Designing a nanobody against a PemK/MazF family toxin

The surface this nanobody covers is made of strands bearing nonpolar side chains, a helical face that mixes charged and oily groups, and loops carrying aromatic and charged residues. It belongs to a PemK/MazF family toxin from a type II toxin-antitoxin system. All structures and binding effects described here are predicted by computer, not measured in a laboratory.

Target sequence: MYYNEGDVVYADILYMRHKGKKTERPTIIILEEKKETIIIAPISHKFKAGTYHLPLISPEEIVGKKLKYKVSFILIEETQEIERKFLRKKTQRRLKTSKFRQVLIFVRDAESIGKLKRLKGKSVFS

Starting nanobody: QVQLQESGGGLVQAGGSLRLSCAASGSISTDAIAGWYRQAPGKQREFVAISYKSITVEAGSVKGRFTISRDNAKNTVYLQMNSLEPEDTAVYYCNVQLAPRMYWGQGTQVTVSA

Predicted starting complex, target first:
């Protein structure tokens, strides 16, 4: 299955959790340049205090089918590398190009100030 | 770098109104995401309202009672709070997201008495 940067895809991920158990969540495809892995950022409909995140407004910032909630949150600090086998269902949605560029800027900013909790010591961009 | 200062909080009786202001120390781009969030004692900070370009969104919990607005000429974001209820009691925080930075104010207390 083809995935493009900015696509909204369900994936089994570690999410805000100490259980160590992966759960299926909507995610944004950030970077698809590695053979067996892909970098994603989770989306949540709930605000989480103390997290580095970016609001996502539907349908204004989405291409395709609108999200259930008018406002969701892209959890920038939860950006993570996952094995491609944990990608599940595409949602027939992607971020508008301008919104995806904003997401990339926030990921780079979070990286530069040490806010990428799941990618500490790893470069997201080369 | 932008510094944010909230004002307009205070004590009000249920059914009353307050208008919160958030003054920014620098220009706020129309591309900035401005918002209000609140935190009641013992609870997590929650979304209240967002303004972005021509779009405004208020949380369902404020049921059309709260209205966010902004005056870009004054670099100020407002929250008009009407029909206040005791459950609206919280510290209200202004947030401005100017890629690549996110700025928070220090908060203003709103207390709604029965």
């Amino acid at each position: 299955m083809y995935y493009n940067e900015g696509d909204v895809v369900y994936a089994d991920i570690l999410y805000m959790r100490h259980k160590g158990k992966k759960t299926e969540r909507p995610t944004i495809i950030i970077l698809e340049e590695k053979k067996e892995t892909i970098i994603i950022a989770p989306i949540s409909h709930k605000f989480k205090a103390g997290t580095y995140h970016l609001p996502l407004i539907s349908p204004e910032e989405i291409v395709g089918k609108k999200l259930k909630y008018k406002v969701s949150f892209i959890l920038i600090e939860e950006t993570q590398e996952i094995e491609r086998k944990f990608l599940r269902k595409k949602t027939q949605r992607r971020l508008k190009t301008s919104k995806f560029r904003q997401v990339l800027i926030f990921v780079r900013d979070a990286e530069s100030i040490g806010k990428l909790k799941r990618l500490k010591g790893k470069s997201v961009f080369s | 770098q932008v510094q944010l200062q909230e004002s307009g909080g205070g004590l009000v009786q249920a059914g009353g109104s307050l208008r919160l202001s958030c003054a920014a120390s620098g220009s706020i781009s129309t591309d900035a995401i401005a918002g209000w969030y609140r935190q009641a004692p013992g609870k997590q900070r929650e979304f209240v309202a967002i303004s972005y370009k021509s779009i405004t969104v208020e949380a369902g919990s404020v049921k059309g009672r709260f209205t966010i607005s902004r005056d870009n000429a004054k670099n100020t974001v407002y929250l008009q709070m009407n029909s206040l209820e005791p459950e609206d009691t919280a510290v209200y925080y202004c947030n401005v997201q100017l890629a690549p930075r996110m700025y928070w104010g220090q908060g203003t207390q709103v207390t709604v008495s029965a």

Residues are numbered sequentially along each chain, not by an antibody scheme. Mutations always refer to the binder.

What happens when I50H puts a histidine in CDR2? The variant underperforms the starting design in silico. Binder Ile50 rests against target Pro55 and Val71, a nonpolar patch that probably suits a polar ring less well. The variant has no reliable pose to confirm this, and the mutation is dropped.

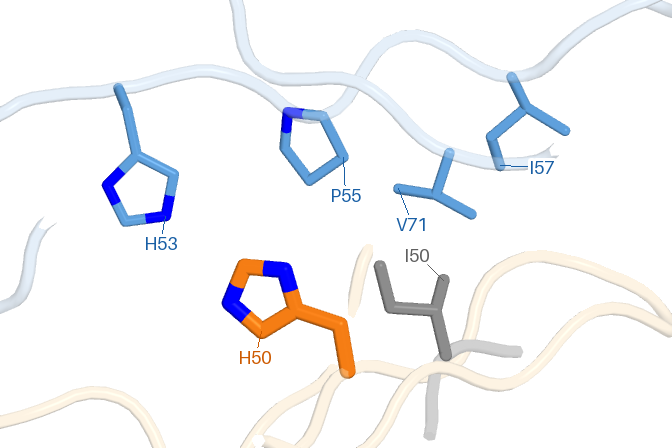
I50H near target Pro55 and Val71, with the old side chain in gray, the new one in orange and target residues in blue. In every panel, a dashed line is a polar contact in that particular model; a bond that most other predictions lack is treated as absent in the text.

How does I50D/Y52L/P100G fare, changing CDR2 and CDR3 together? It is far inferior by the score and is discarded. Originally, binder Ile50 touches target Pro55 and Val71, binder Tyr52 meets target Glu61, and binder Pro100 meets target Asp109. Burying a charge at position 50 could be costly, but the variant cannot be placed with confidence, and no single mutation can be blamed.

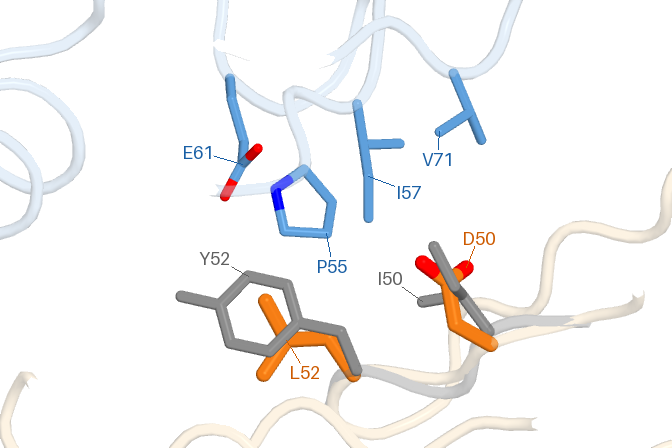
I50D and Y52L laid onto the earlier pose, near target Pro55, Glu61 and Val71.

What about I33P/P100G/R101L, in CDR1 and CDR3? It performs about the same in silico, so the starting design stays. Binder Pro33 touches target Pro55, as isoleucine did. Binder Leu101 gives up a salt bridge with target Asp109 for packing against target Ile113, while the backbone of binder Gly100 hydrogen-bonds to target Tyr52 and Asp109. Gains and losses may simply cancel.

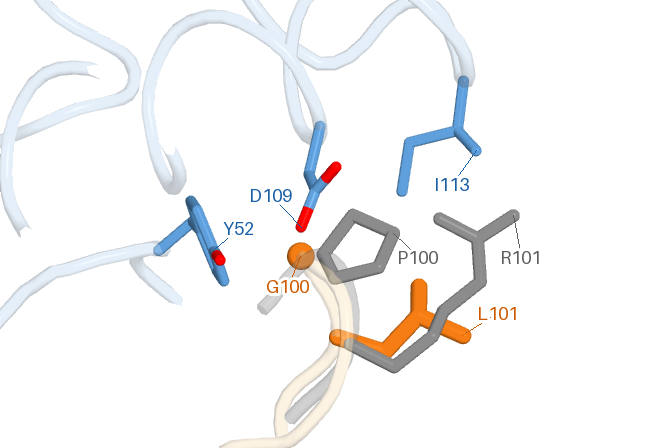
P100G and R101L near target Tyr52, Asp109 and Ile113, with the old binder laid onto the new pose.

What does V57W do in CDR2? It underperforms in silico and is not kept. Binder Val57 lies against target Lys70 and Val71. Tryptophan may be too bulky there, although without a dependable pose that remains a guess.

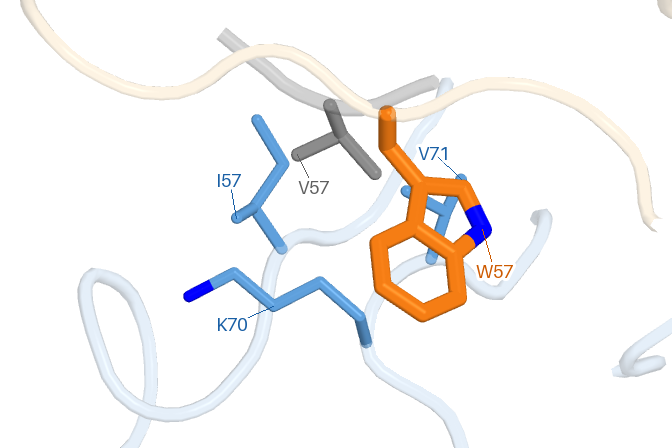
V57W beside target Ile57, Lys70 and Val71.

How does I50A/P100I/R101Y compare? This variant is inferior by the score, and the starting design stands. It shortens the side chain that covers target Pro55 and Val71 and replaces the CDR3 residues that meet target Asp109. Its placement is uncertain, so the contacts cannot show which change matters.

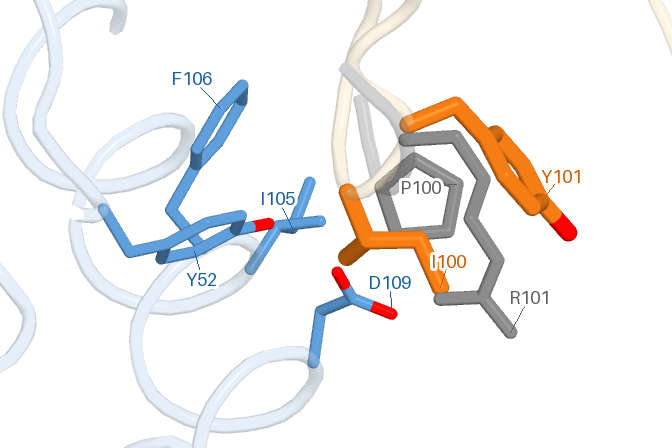
P100I and R101Y laid onto the earlier pose, near target Ile105, Phe106 and Asp109.

What follows from I33Y alone, in CDR1? It outperforms the starting design in silico by a wide margin and becomes the best design so far. Binder Ile33 touched only target Pro55. Tyrosine packs against target Leu54, Pro55, Ile57, Glu61 and Gln102, and hydrogen-bonds to target Glu61, Lys99 and Gln102. Its ring appears to cover the nonpolar surface while its hydroxyl reaches the polar groups beyond.

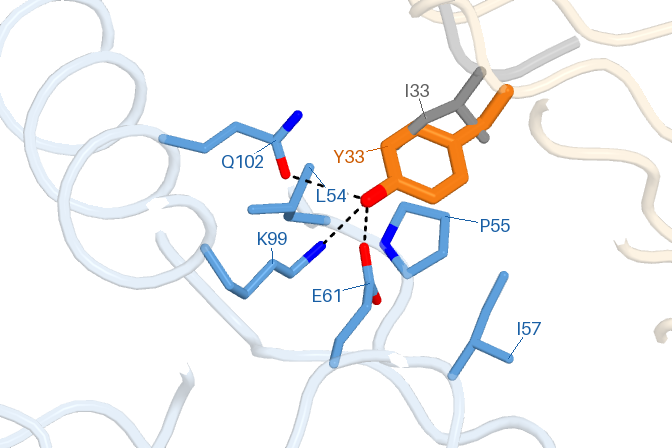
I33Y among target Leu54, Pro55, Ile57, Glu61, Lys99 and Gln102.

With that tyrosine in place, what does A32E/P100V/M102N do? The variant is superior by the score, and all three mutations are carried forward. In CDR3, Val100 loses proline's backbone hydrogen bond to target Tyr52 but extends its packing from target Asp109 to the oily Ile105 and Phe106 of the same helix. Binder Asn102 keeps methionine's contact with target His53 and adds a hydrogen bond to the backbone of target Thr51.

Binder Glu32 makes no lasting contact. Elsewhere, framework Tyr37 gains a hydrogen bond to target His53. Together the gains seem to outweigh the loss of binder Arg101's salt bridge and the approach of binder Lys63 to the similarly charged target Lys70.

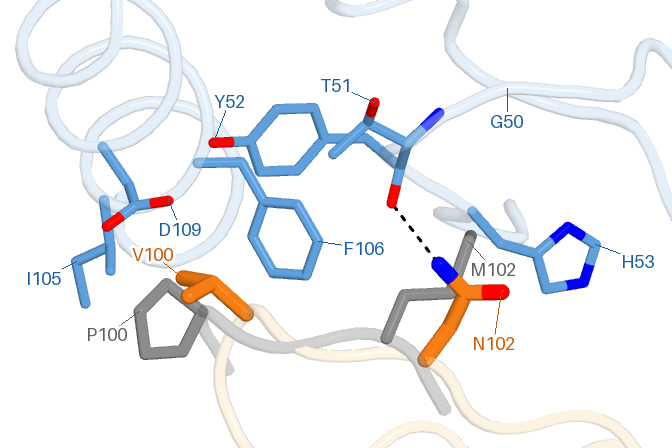
P100V and M102N near target Thr51, His53, Ile105, Phe106 and Asp109.

What is the effect of Q97R in CDR3? It underperforms badly in silico and is rejected. Binder Gln97 leans on target Phe106, whereas arginine packs against target His53 and Pro55 and hydrogen-bonds to that histidine. Meanwhile, the hydrogen bonds from binder Tyr37 to target His53 and from binder Asn102 to target Thr51 disappear. The longer side chain seems to make its contacts at its neighbors' expense.

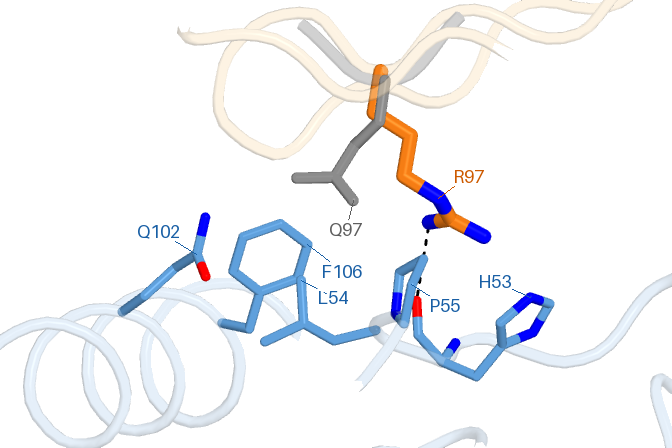
Q97R near target His53, Pro55 and Phe106.

And N102H, farther along the same loop? By the score it is far inferior, so asparagine stays. The new histidine hydrogen-bonds to the target backbone at His53 instead of Thr51. Binder Tyr37 loses target His53, and binder Val100 loses target Ile105, suggesting that the smaller amide fits this arrangement better.

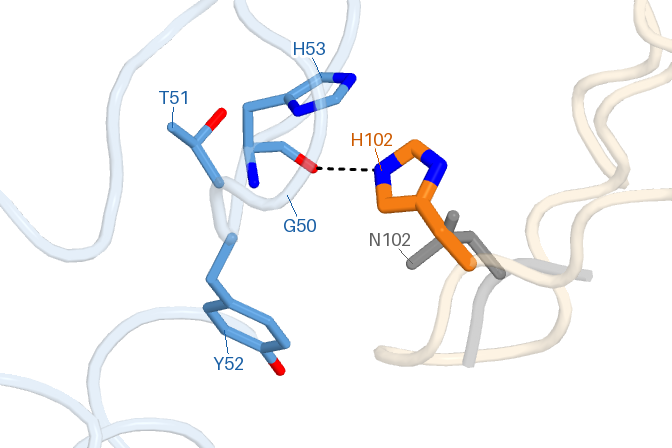
N102H beside target Gly50, Thr51, Tyr52 and His53.

What comes of enlarging three side chains with V57L/Q97W/A99M? The variant underperforms heavily in silico and is set aside. Binder Leu57 keeps valine's contacts, and Met99, like alanine, only grazes target Phe106. Binder Trp97 spreads over target His53, Leu54, Pro55 and Phe106, and the salt bridge from binder Arg101 returns. Yet binder Tyr37 and Asn102 again lose their hydrogen bonds. The resemblance to Q97R suggests crowding, though tryptophan is not tested alone.

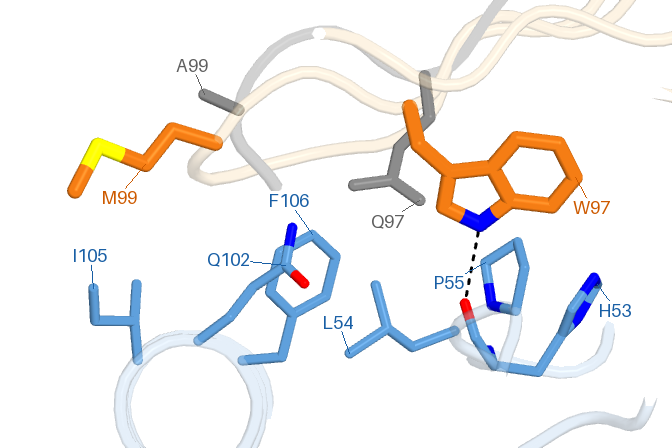
Q97W and A99M near target His53, Leu54, Pro55 and Phe106.

What happens when Y33F removes just a hydroxyl? The result is inferior by the score, and tyrosine is retained. Phenylalanine still covers target Pro55 and Ile57 but cannot make the hydrogen bonds to target Glu61, Lys99 and Gln102. This single change suggests that the hydroxyl contributes to predicted binding, and that new bonds from binder Arg101 to target Tyr52 and Asp109 do not compensate.

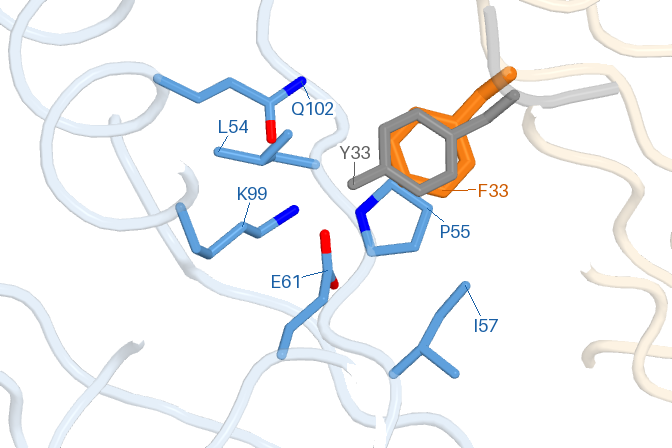
Y33F among target Pro55, Ile57, Glu61, Lys99 and Gln102.

How does Y33N/N95S/A99I do? It greatly underperforms the best design so far in silico and is dropped. Binder Asn33 only skims the site tyrosine filled, Ser95 loses a faint contact with target His53, and binder Tyr37 also parts from that histidine. Binder Ile99 gains target Ile105. The missing ring at position 33 is a plausible cause, but the effects are not separated.

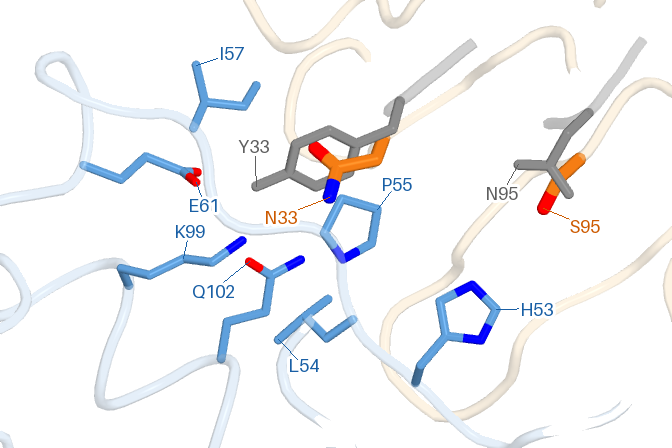
Y33N and N95S near target His53, Leu54, Pro55 and Lys99.

What if Y33R supplies a long, positively charged side chain? It proves far inferior by the score and is not adopted. Arginine could in principle pair with target Glu61, but target Lys99, another of tyrosine's partners, might repel it. No trustworthy pose emerges to settle the reason.

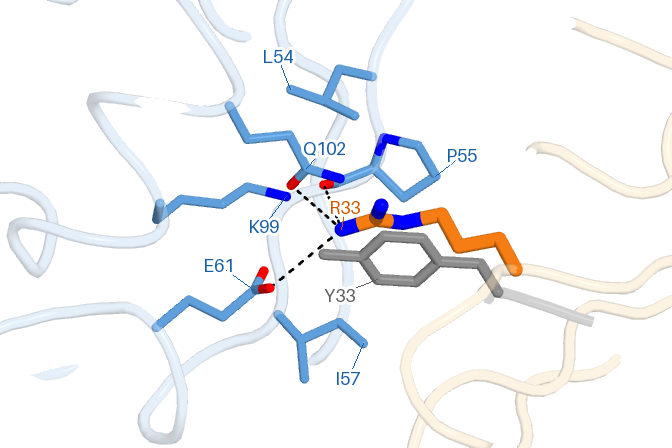
Y33R near target Pro55, Glu61, Lys99 and Gln102.

Where does Y52H/Q97V/A99G lead, with smaller residues in CDR2 and CDR3? It outperforms the best design so far in silico and takes its place. Binder His52 touches target Ile57 as tyrosine did, and Gly99 still only brushes target Phe106. Binder Val97 sits against target His53, whereas glutamine met target Phe106. A compact side chain may fit here without displacing binder Tyr37, but the credit belongs to the set.

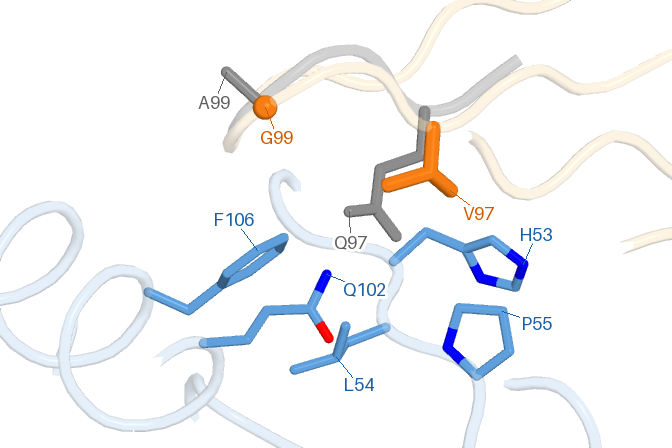
Q97V and A99G near target His53, Pro55 and Phe106.

From this design, what does Y33L/G99R/N102T bring? The variant is much inferior by the score and is discarded. Binder Leu33 keeps target Pro55 and Ile57 but none of tyrosine's hydrogen bonds, and binder Arg99 hardly engages the target helix. Binder Thr102 lacks the bond to target Thr51, and binder Tyr37 loses target His53. Polar losses at both sites probably add up.

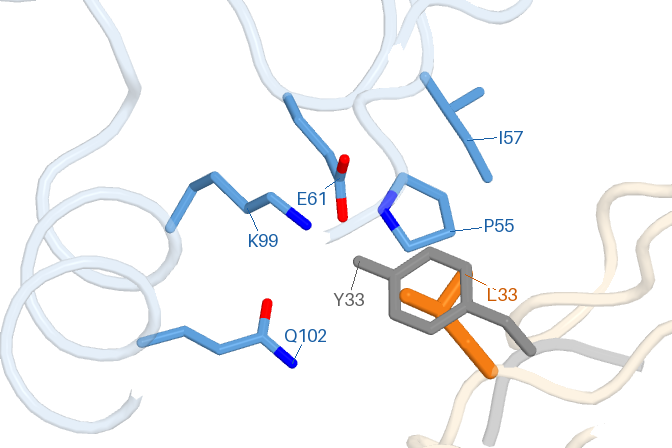
Y33L among target Pro55, Ile57, Glu61, Lys99 and Gln102.

What about Y33V/H52Y/V100P, which restores two starting residues? It underperforms sharply in silico, and nothing is carried forward. Binder Val33 scarcely reaches target Pro55, while binder Pro100 keeps target Asp109 but loses target Ile105 and Phe106. Position 52 still meets target Ile57, and binder Tyr37 loses its hydrogen bond. Reduced coverage of both strand and helix is a likely explanation.

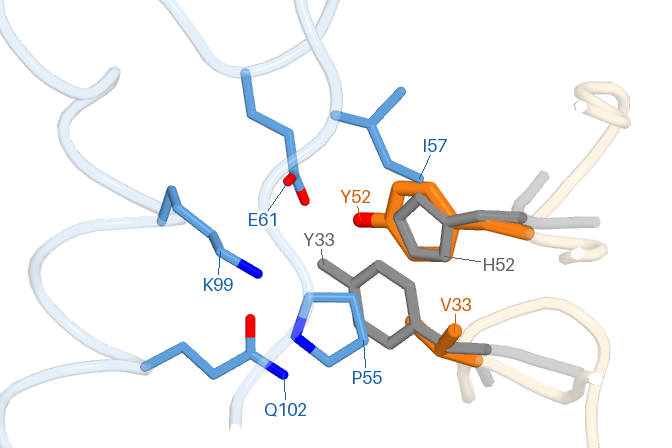
Y33V and H52Y near target Pro55, Ile57 and Glu61.

How does Y33H/V57T/N95P turn out, with a change in each CDR? It is far inferior by the score and is rejected. Histidine has less reach than tyrosine, threonine adds polarity where valine met target Lys70 and Val71, and proline could distort the base of CDR3. With no reliable pose, these remain possibilities.

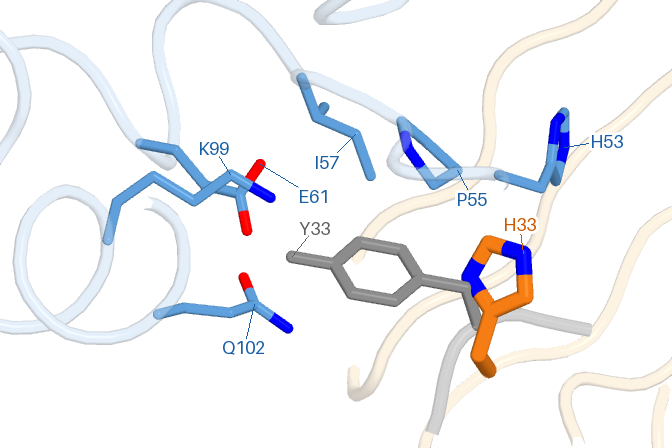
Y33H laid onto the earlier pose, near target Pro55, Glu61, Lys99 and Gln102.

The best design overall carries A32E/I33Y/Y52H/Q97V/A99G/P100V/M102N. It far outperforms the starting nanobody in silico, and its interface is predicted with confidence.

Final sequence: QVQLQESGGGLVQAGGSLRLSCAASGSISTDEYAGWYRQAPGKQREFVAISHKSITVEAGSVKGRFTISRDNAKNTVYLQMNSLEPEDTAVYYCNVVLGVRNYWGQGTQVTVSA

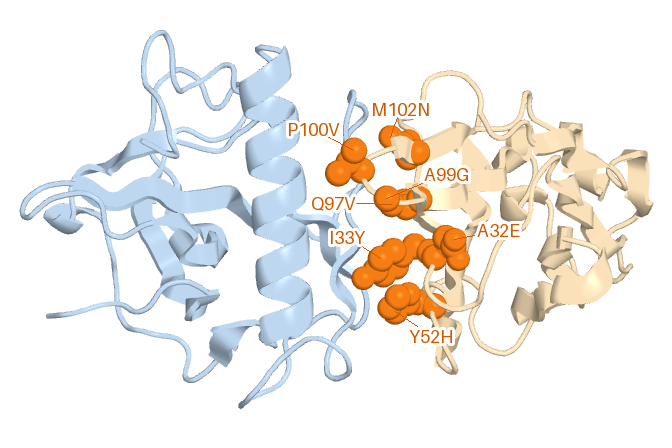
The final complex, with the target in pale blue, the binder in pale orange and side chains that differ from the start as orange spheres.

Against this target, the predictions most clearly favor tyrosine at binder position 33, with a ring to cover target Pro55 and Ile57 and a hydroxyl to reach target Glu61, Lys99 and Gln102. Around target His53, they favor binder Tyr37 as a hydrogen-bond partner, a compact residue such as valine at 97, and asparagine at 102 to bond with the backbone of target Thr51. Valine at binder position 100 appears to suit the helical patch of target Ile105 and Phe106, though neither valine is tested alone.

The rest of the modelled interface is mostly packing. Binder Ile50 and Val57 supply modest nonpolar side chains for target Pro55 and Val71. In the framework, binder Phe47 covers target Val71 and Phe73, while binder Tyr37, Arg45 and Trp104 gather around the target's own Phe47.

The predictions disfavor replacing binder Tyr33, placing polar residues at 50, and adding bulk such as tryptophan at 57, arginine at 97 or histidine at 102. A salt bridge to target Asp109 appears dispensable. Extra contacts near target His53 do not seem to pay when they break the hydrogen bonds already there.